User: How can a nanobody grip a surface that mixes greasy methionines and aromatic rings with charged side chains and exposed loop backbone? That is the problem at this site on a DUF2384 domain-containing protein from Hyphomicrobiales.

The target sequence is: MFTPRELEIAASAVVRLFRKWDLSDGTACQILGNLAPETYSAWQRSDFGQIDQDVGIRLSLLIGIHKCLRTLFKDPERGYSWIRIANSAFDHLPPLEVMAKGDIASLAYVRARLETMMTDVSSW

The starting nanobody is: QVQLQESGGGLVQPGGSLRLSCAASGDVSSIVVMGWYRQSPGKQRELVATILQTGITKHVYSVKGRFTISRENAKNAWYLQMNSLKPEDTGVYYCHAHTESMPSSWGQGTQVTVSS

The two are predicted to dock like this:
């Protein structure tokens, strides 16, 4: 259960992340589970309103993906570009295409594959 | 594509030391995680240590304090310094890379034998 403040912080962080990923507003809304374009536009103006818990789950997954990329890539720009590189782990699709399917399972899958790469040795 | 070649294995007495090397060629800048694995006879290949492109390292408990993974960027080389070797460390040691677009690449392995 996310608090309203946590949701607002996460939404703000994800808006900034999506700018670094250079996403169109349409793609951003798809990744967020077909978020209403008017709602996303409001977030870009720091007007967050009430944010649903399922959107919060997506925000949390996206922040986790970002943290994994920042841990893996010495050059942050390589991490931001990674989402567009066709990847054998995703059946040769770019991770962006997987995330744009819009369901929570797709985001969780991208995060899990990155975490496996980092934490394949979790028993360490 | 990335190609990996291990070297530095050999026969050593218990308590001794070896330094394994992994030389990488090809698209080396695409390597985001390098690891050392080992395989004892009749057993599955097991992870020993990893190093991320960011320099973060992890070692499995059984080698912690004895083995150290490291990288030398100028030579496109990764190392496993193995100290205080025990007979249970005997096996074929492989380096393994995850690249940003391909899941993995393996070296051919180098034999380490710890025996009195």
């Amino acid at each position: 259960m996310f608090t309203p403040r946590e949701l607002e912080i996460a939404a703000s962080a994800v808006v900034r992340l999506f700018r670094k990923w250079d996403l169109s507003d349409g793609t951003a809304c798809q990744i967020l589970g077909n978020l209403a374009p008017e709602t996303y536009s409001a977030w870009q103006r720091s007007d967050f309103g009430q944010i649903d818990q399922d959107v919060g789950i997506r925000l949390s997954l996206l922040i986790g993906i970002h943290k994994c990329l920042r841990t893996l890539f010495k050059d942050p720009e390589r991490g931001y570009s990674w989402i567009r590189i066709a990847n054998s782990a995703f059946d040769h699709l770019p991770p962006l295409e997987v995330m744009a399917k819009g369901d929570i399972a797709s985001l969780a899958y991208v995060r899990a594959r990155l975490e496996t790469m980092m934490t394949d040795v979790s028993s360490w | 594509q990335v190609q990996l070649q291990e070297s530095g294995g050999g026969l050593v007495q218990p308590g001794g030391s070896l330094r394994l090397s992994c030389a990488a060629s090809g698209d080396v800048s695409s390597i985001v995680v390098m690891g050392w694995y080992r395989q004892s006879p009749g057993k599955q290949r097991e992870l020993v240590a990893t190093i991320l492109q960011t320099g973060i390292t992890k070692h499995v408990y059984s080698v912690k304090g004895r083995f150290t993974i490291s990288r030398e960027n100028a030579k496109n080389a990764w190392y496993l310094q193995m100290n205080s070797l025990k007979p249970e460390d005997t096996g074929v040691y492989y380096c393994h890379a995850h690249t940003e677009s391909m899941p993995s690449s393996w070296g051919q392995g180098t034999q380490v034998t710890v025996s009195s």

Reply: It has to cover the nonpolar patches while finding partners for the polar groups it buries. At the start, binder V32 and V33 lie against target M117, CDR2 meets the target's T71 to K74 stretch, and binder E100 forms a salt bridge with target R78. Numbering runs sequentially along each chain rather than by an antibody scheme, and every mutation is in the binder. All structures and outcomes here are computed, with no binding measurements behind them.

User: If the binder carries H98R, how does it fare against the starting design?

Reply: Likely better, and this variant becomes the current lead. In CDR3, arginine rests on target M117 just as histidine does, while binder E100 gains contact with target I85. The longer, more flexible side chain may let the loop settle more closely.

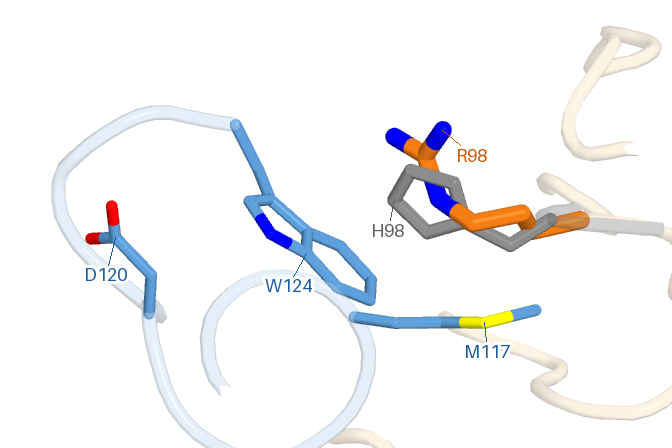
H98R near target M117, D120 and W124, with the old side chain gray, the new one orange and target residues blue. Each close-up shows one of several predicted models, with close polar atoms joined by dashes; the text goes by what most predictions agree on, which may be fewer bonds.

User: What does E100D do to affinity?

Reply: It leaves predicted affinity about unchanged, so the lead keeps E100. Aspartate retains the salt bridge to target R78, the packing on F73 and the backbone hydrogen bonds to W82 and N87. It loses target I85, which suggests that this contact matters little.

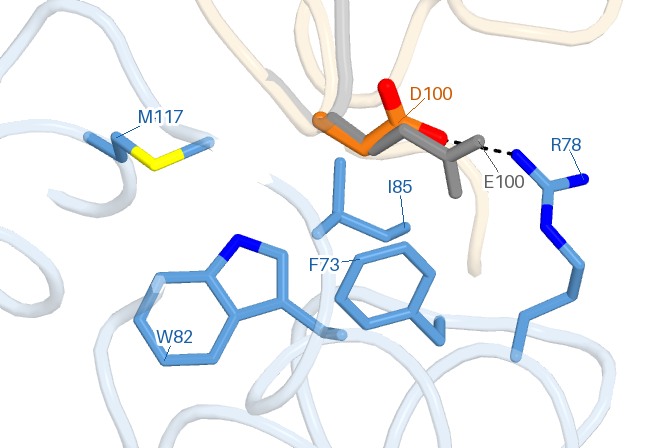
E100D beside target F73, R78, W82, I85 and M117.

User: Does I56R make the association less stable?

Reply: Yes, the modelled association is less stable, and I56 stays. Both isoleucine and arginine only graze target T71 from CDR2, so the contacts do not explain the loss.

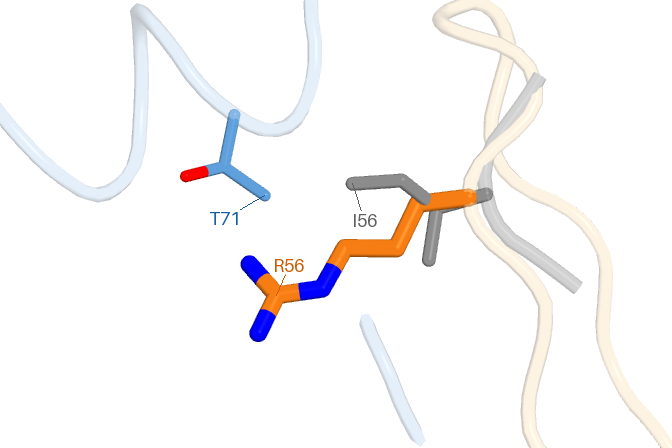
I56R shown with target T71.

User: Would you classify Q53R as enhancing, neutral or detrimental?

Reply: Strongly detrimental in the prediction, so it is dropped. In CDR2, glutamine lies against target K74 and hydrogen-bonds to its backbone. With arginine, the model cannot place the binder reliably. A positive charge near target K74 and R78 is a plausible cause.

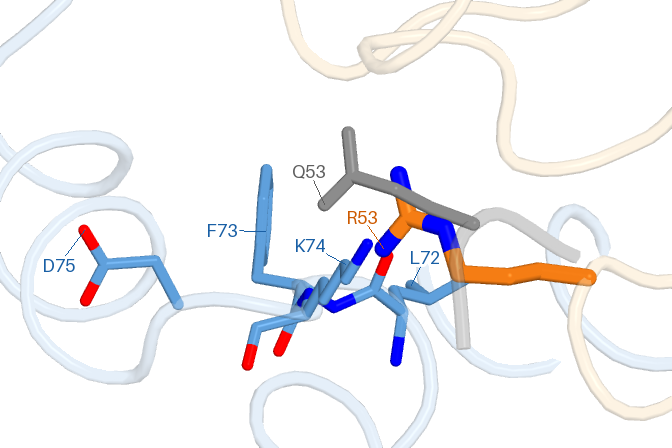
Q53R alongside target L72, F73, K74 and D75.

User: Is V32W harmful or helpful to the complex?

Reply: It is predicted to be very harmful, and the lead keeps V32. This CDR1 valine nestles against target L72, F73 and M117, whereas the tryptophan variant has no dependable bound arrangement. The patch is hydrophobic, but an indole ring is probably too large for it.

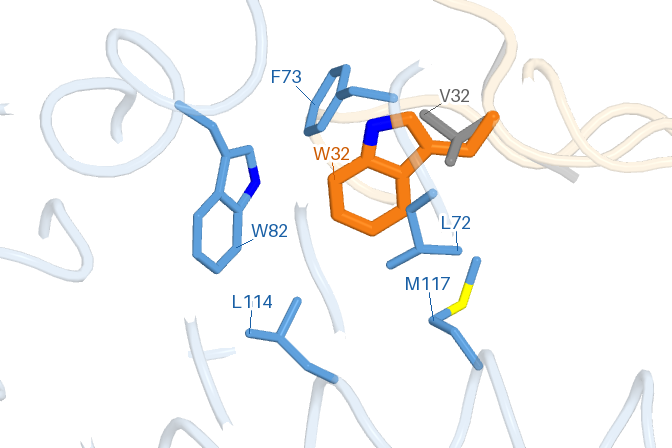
V32W among target L72, F73, W82, L114 and M117.

User: Is binding preserved, improved or reduced following T50Y?

Reply: Predicted binding is reduced, so T50 remains. In the current lead, this CDR2 threonine makes no consistent contact with the target. Tyrosine reaches target M118 and T119 and hydrogen-bonds to the M118 backbone, yet the variant does worse. Accommodating the ring may cost more than those contacts return.

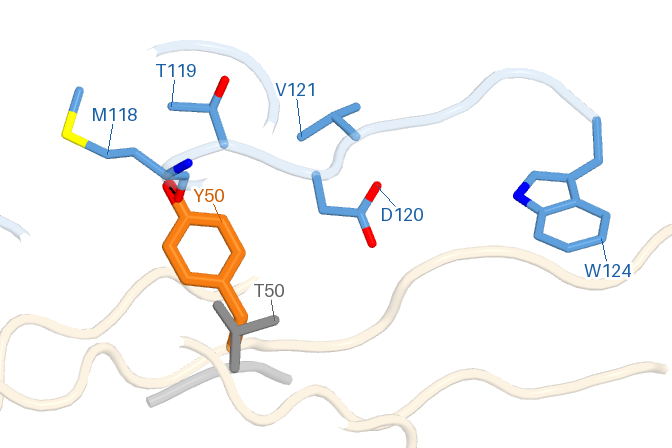
T50Y near target M118, T119, D120, V121 and W124.

User: How would a binder with Q53D compare with the current lead?

Reply: Likely better, and it takes over as lead, carrying R98 and D53. Aspartate gives up glutamine's packing on target K74 but keeps the hydrogen bond to that residue's backbone. It adds a salt bridge with target R78 and a backbone-to-backbone hydrogen bond with target L72. A short acid appears to suit this positively charged stretch.

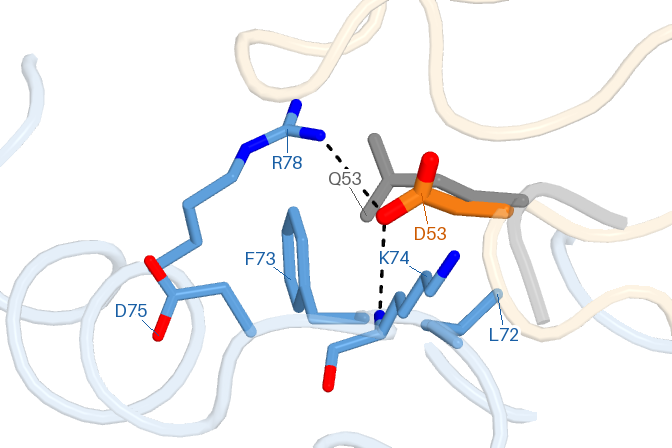
Q53D beside target L72, F73, K74, D75 and R78.

User: Tell me what D53L does to affinity.

Reply: It sharply lowers predicted affinity and is not kept. Aspartate's links to target L72, K74 and R78 give way to an uncertain placement of the binder. Leucine has a similar shape, but its side chain offers neither charge nor hydrogen bonding, so polarity seems essential here.

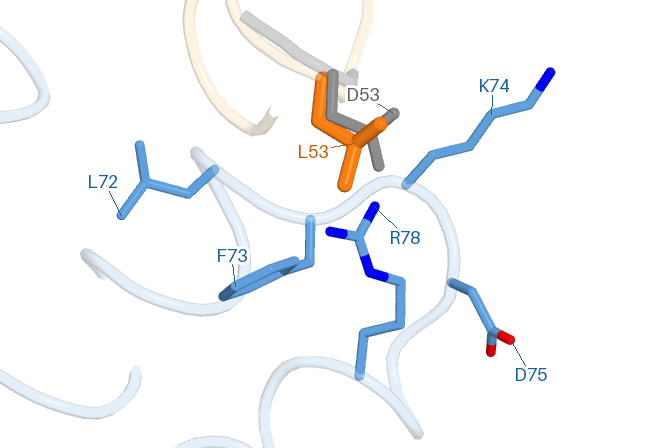
D53L laid onto the earlier design's pose, with target L72, F73, K74, D75 and R78.

User: Does going back with R98H destabilize the association?

Reply: Yes, the computed association becomes much less stable, so R98 stays. Both residues lie against target M117, and the contacts do not account for the gap. The result does agree with the earlier preference for arginine over histidine, now with binder D53 present.

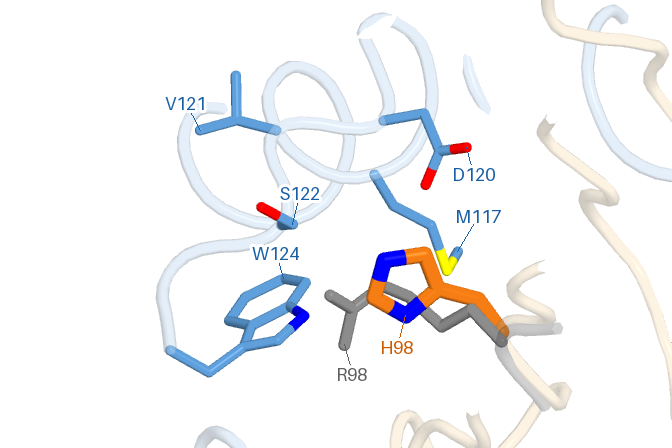
R98H near target M117, D120, V121, S122 and W124.

User: Is the effect of R98G enhancing, neutral or detrimental?

Reply: Severely detrimental, by prediction, and the lead is unchanged. Glycine removes the side chain that covers target M117, and no trustworthy complex emerges. Lost packing and a floppier CDR3 could both contribute.

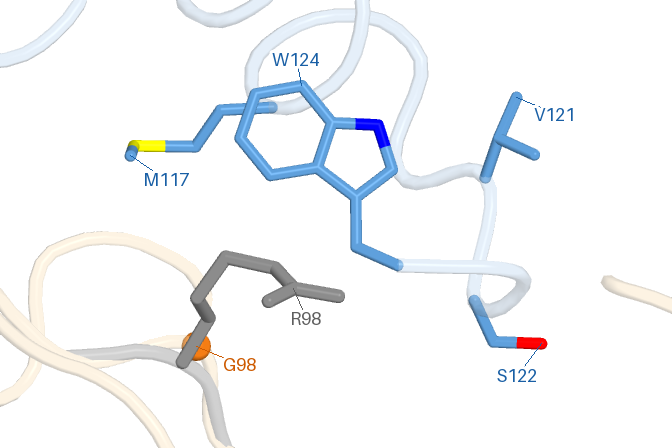
R98G placed on the earlier design's pose, with target M117, V121, S122 and W124.

User: Does T50P help or harm the complex?

Reply: It is expected to harm it badly, so threonine stays. In this lead, T50 only brushes target M118 and D120, while proline contacts target W124. Binder I31 gains a backbone hydrogen bond to target R78, but framework Y37 loses its hydrogen bond to target D120. Proline lacks a backbone NH and may distort the strand leading into the CDR2 loop.

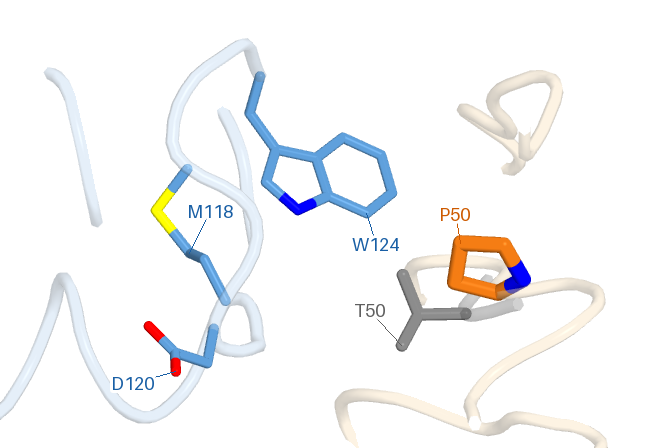
T50P with target M118, D120 and W124.

User: Following P103N, is binding improved, reduced or preserved?

Reply: Predicted binding is improved, and N103 joins R98 and D53 in the current lead. Proline hardly reaches target S88, whereas asparagine hydrogen-bonds to it, as does the backbone of neighboring binder M102. Binder Y37 and H96 now rest on target V121, though Y37 gives up its hydrogen bond to target D120. A polar, less constrained residue probably lets CDR3 fit this target loop better.

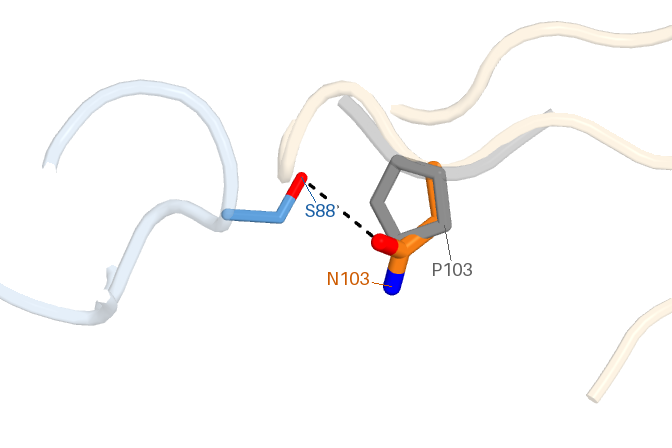
P103N next to target S88.

User: Were the binder to carry V32L, how would it fare?

Reply: Likely on par with the current lead, which keeps V32. Leucine touches the same target L72, F73 and M117, and binder R98 gains hydrogen bonds to the target backbone at M117 and T119. In exchange, binder L52 loses target L72, binder E100 loses target I85, and binder S101 loses its backbone pairing with target S88. The patch seems to accept a slightly larger aliphatic group, with gains and losses balancing.

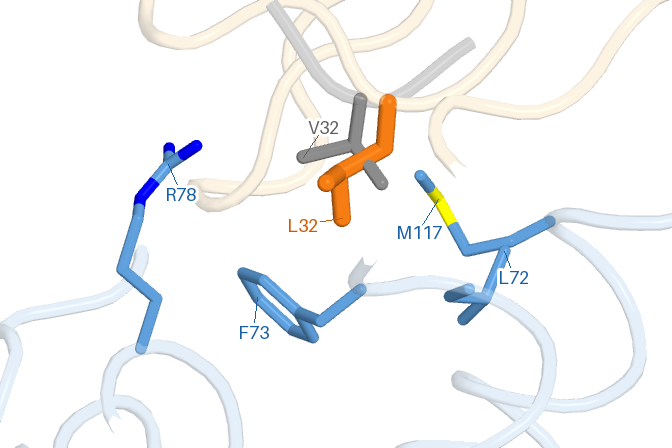
V32L among target L72, F73, R78 and M117.

User: What happens to affinity with R98M?

Reply: Predicted affinity stays about the same, and R98 is retained. Arginine lies on target M117 and W124 but sits near the like charge of target R113. Methionine keeps that packing, removes the charge and adds target V121, while binder V32 loses target M117. Together with the histidine and glycine variants, this suggests that a long, flexible side chain matters more here than positive charge.

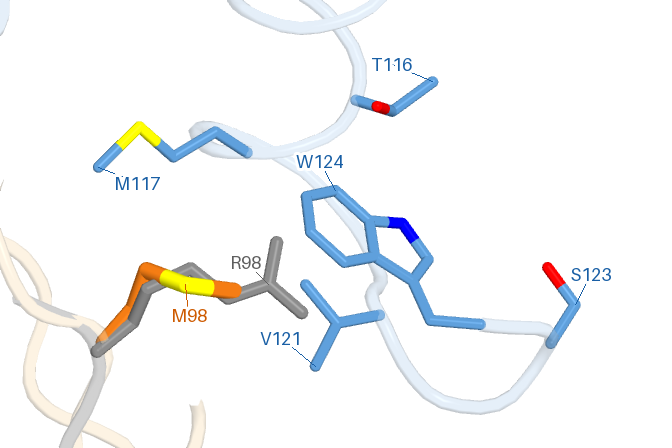
R98M near target T116, M117, V121, S123 and W124.

User: Does reverting with D53Q make the association less stable?

Reply: Yes, it is predicted to be less stable, so D53 stays. Glutamine still hydrogen-bonds to the backbone of target K74 and again packs against that residue, but the salt bridge to target R78 and the backbone pairing with target L72 disappear. Binder M102 also loses its hydrogen bond to target S88. A neutral amide appears to be only a partial substitute for the acid.

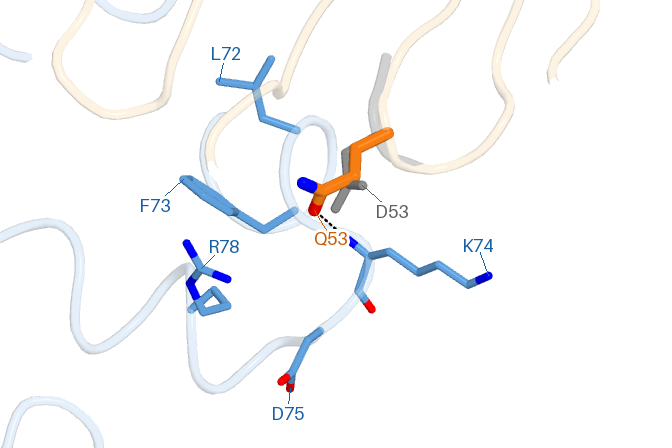
D53Q beside target L72, F73, K74, D75 and R78.

User: How would you classify K58F: enhancing, neutral or detrimental?

Reply: The prediction is strongly detrimental, and K58 is kept. This CDR2 lysine has no lasting target contact in the current lead, yet phenylalanine leaves the binder without a well-defined position. The contacts offer no explanation.

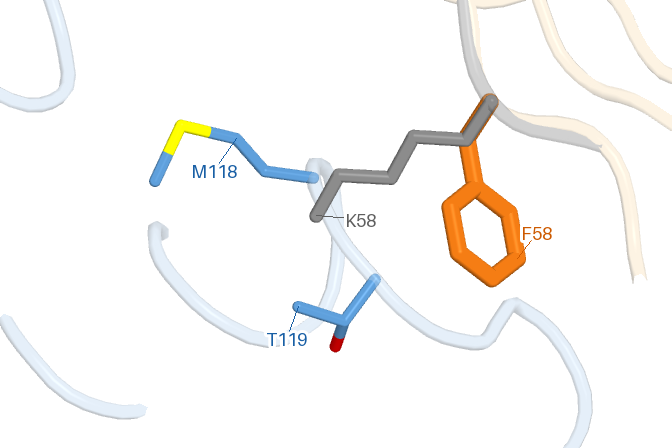
K58F overlaid on the earlier design's pose, with target M118 and T119.

User: Is D53Y helpful or harmful?

Reply: Very harmful in the model, so aspartate remains. In place of its bonds to target L72, K74 and R78, tyrosine yields no reliable complex. A bulky, uncharged ring probably cannot reproduce that compact polar network.

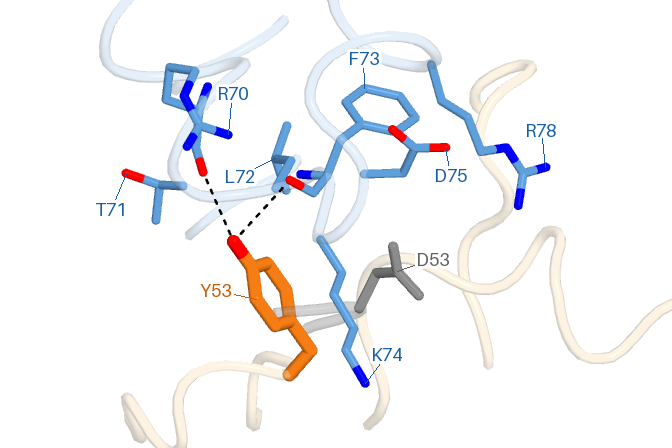
D53Y alongside target R70, T71, L72, F73, K74, D75 and R78.

User: Which design comes out best overall?

Reply: The one combining H98R, Q53D and P103N. It is predicted to bind far better than the starting nanobody, and its interface is modelled with confidence.

Its sequence is: QVQLQESGGGLVQPGGSLRLSCAASGDVSSIVVMGWYRQSPGKQRELVATILDTGITKHVYSVKGRFTISRENAKNAWYLQMNSLKPEDTGVYYCHARTESMNSSWGQGTQVTVSS

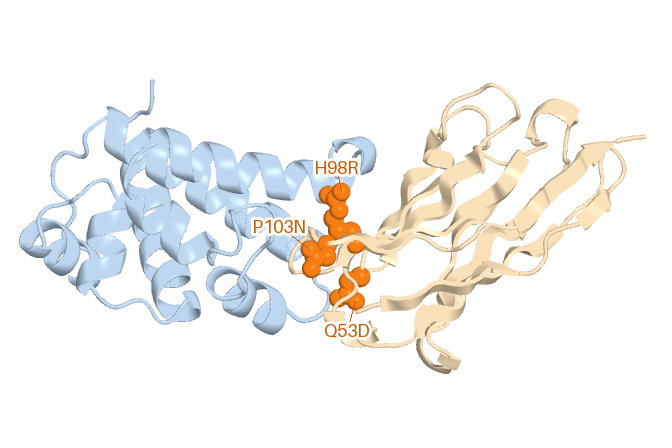
The whole final complex, with the target pale blue, the binder pale orange and the side chains that differ from the start as orange spheres.

User: So what does this target want from a binder?

Reply: The predictions favor nonpolar packing around target L72, F73 and M117, flanked by acids and hydrogen bonds. Binder position 32 suits a modest aliphatic residue, valine or leucine, and position 98 a long, flexible one, arginine or methionine, across target M117 and W124. Binder V33, L52, T54 and M102 add packing in the final model, though no variant tests them.

Target R78 is best met by aspartate at binder position 53, which also bonds to the backbone of the target's L72 to K74 stretch. It pairs with binder position 100 too, where glutamate and aspartate do about equally well. At binder position 103, asparagine is favored over proline opposite target S88.

On the binder, the predictions argue against tryptophan at 32, histidine or glycine at 98, and arginine, leucine or tyrosine at 53, where glutamine also falls short. They favor leaving T50, I56 and K58 alone as well: these residues have little contact with the target, yet every replacement tried lowers predicted binding.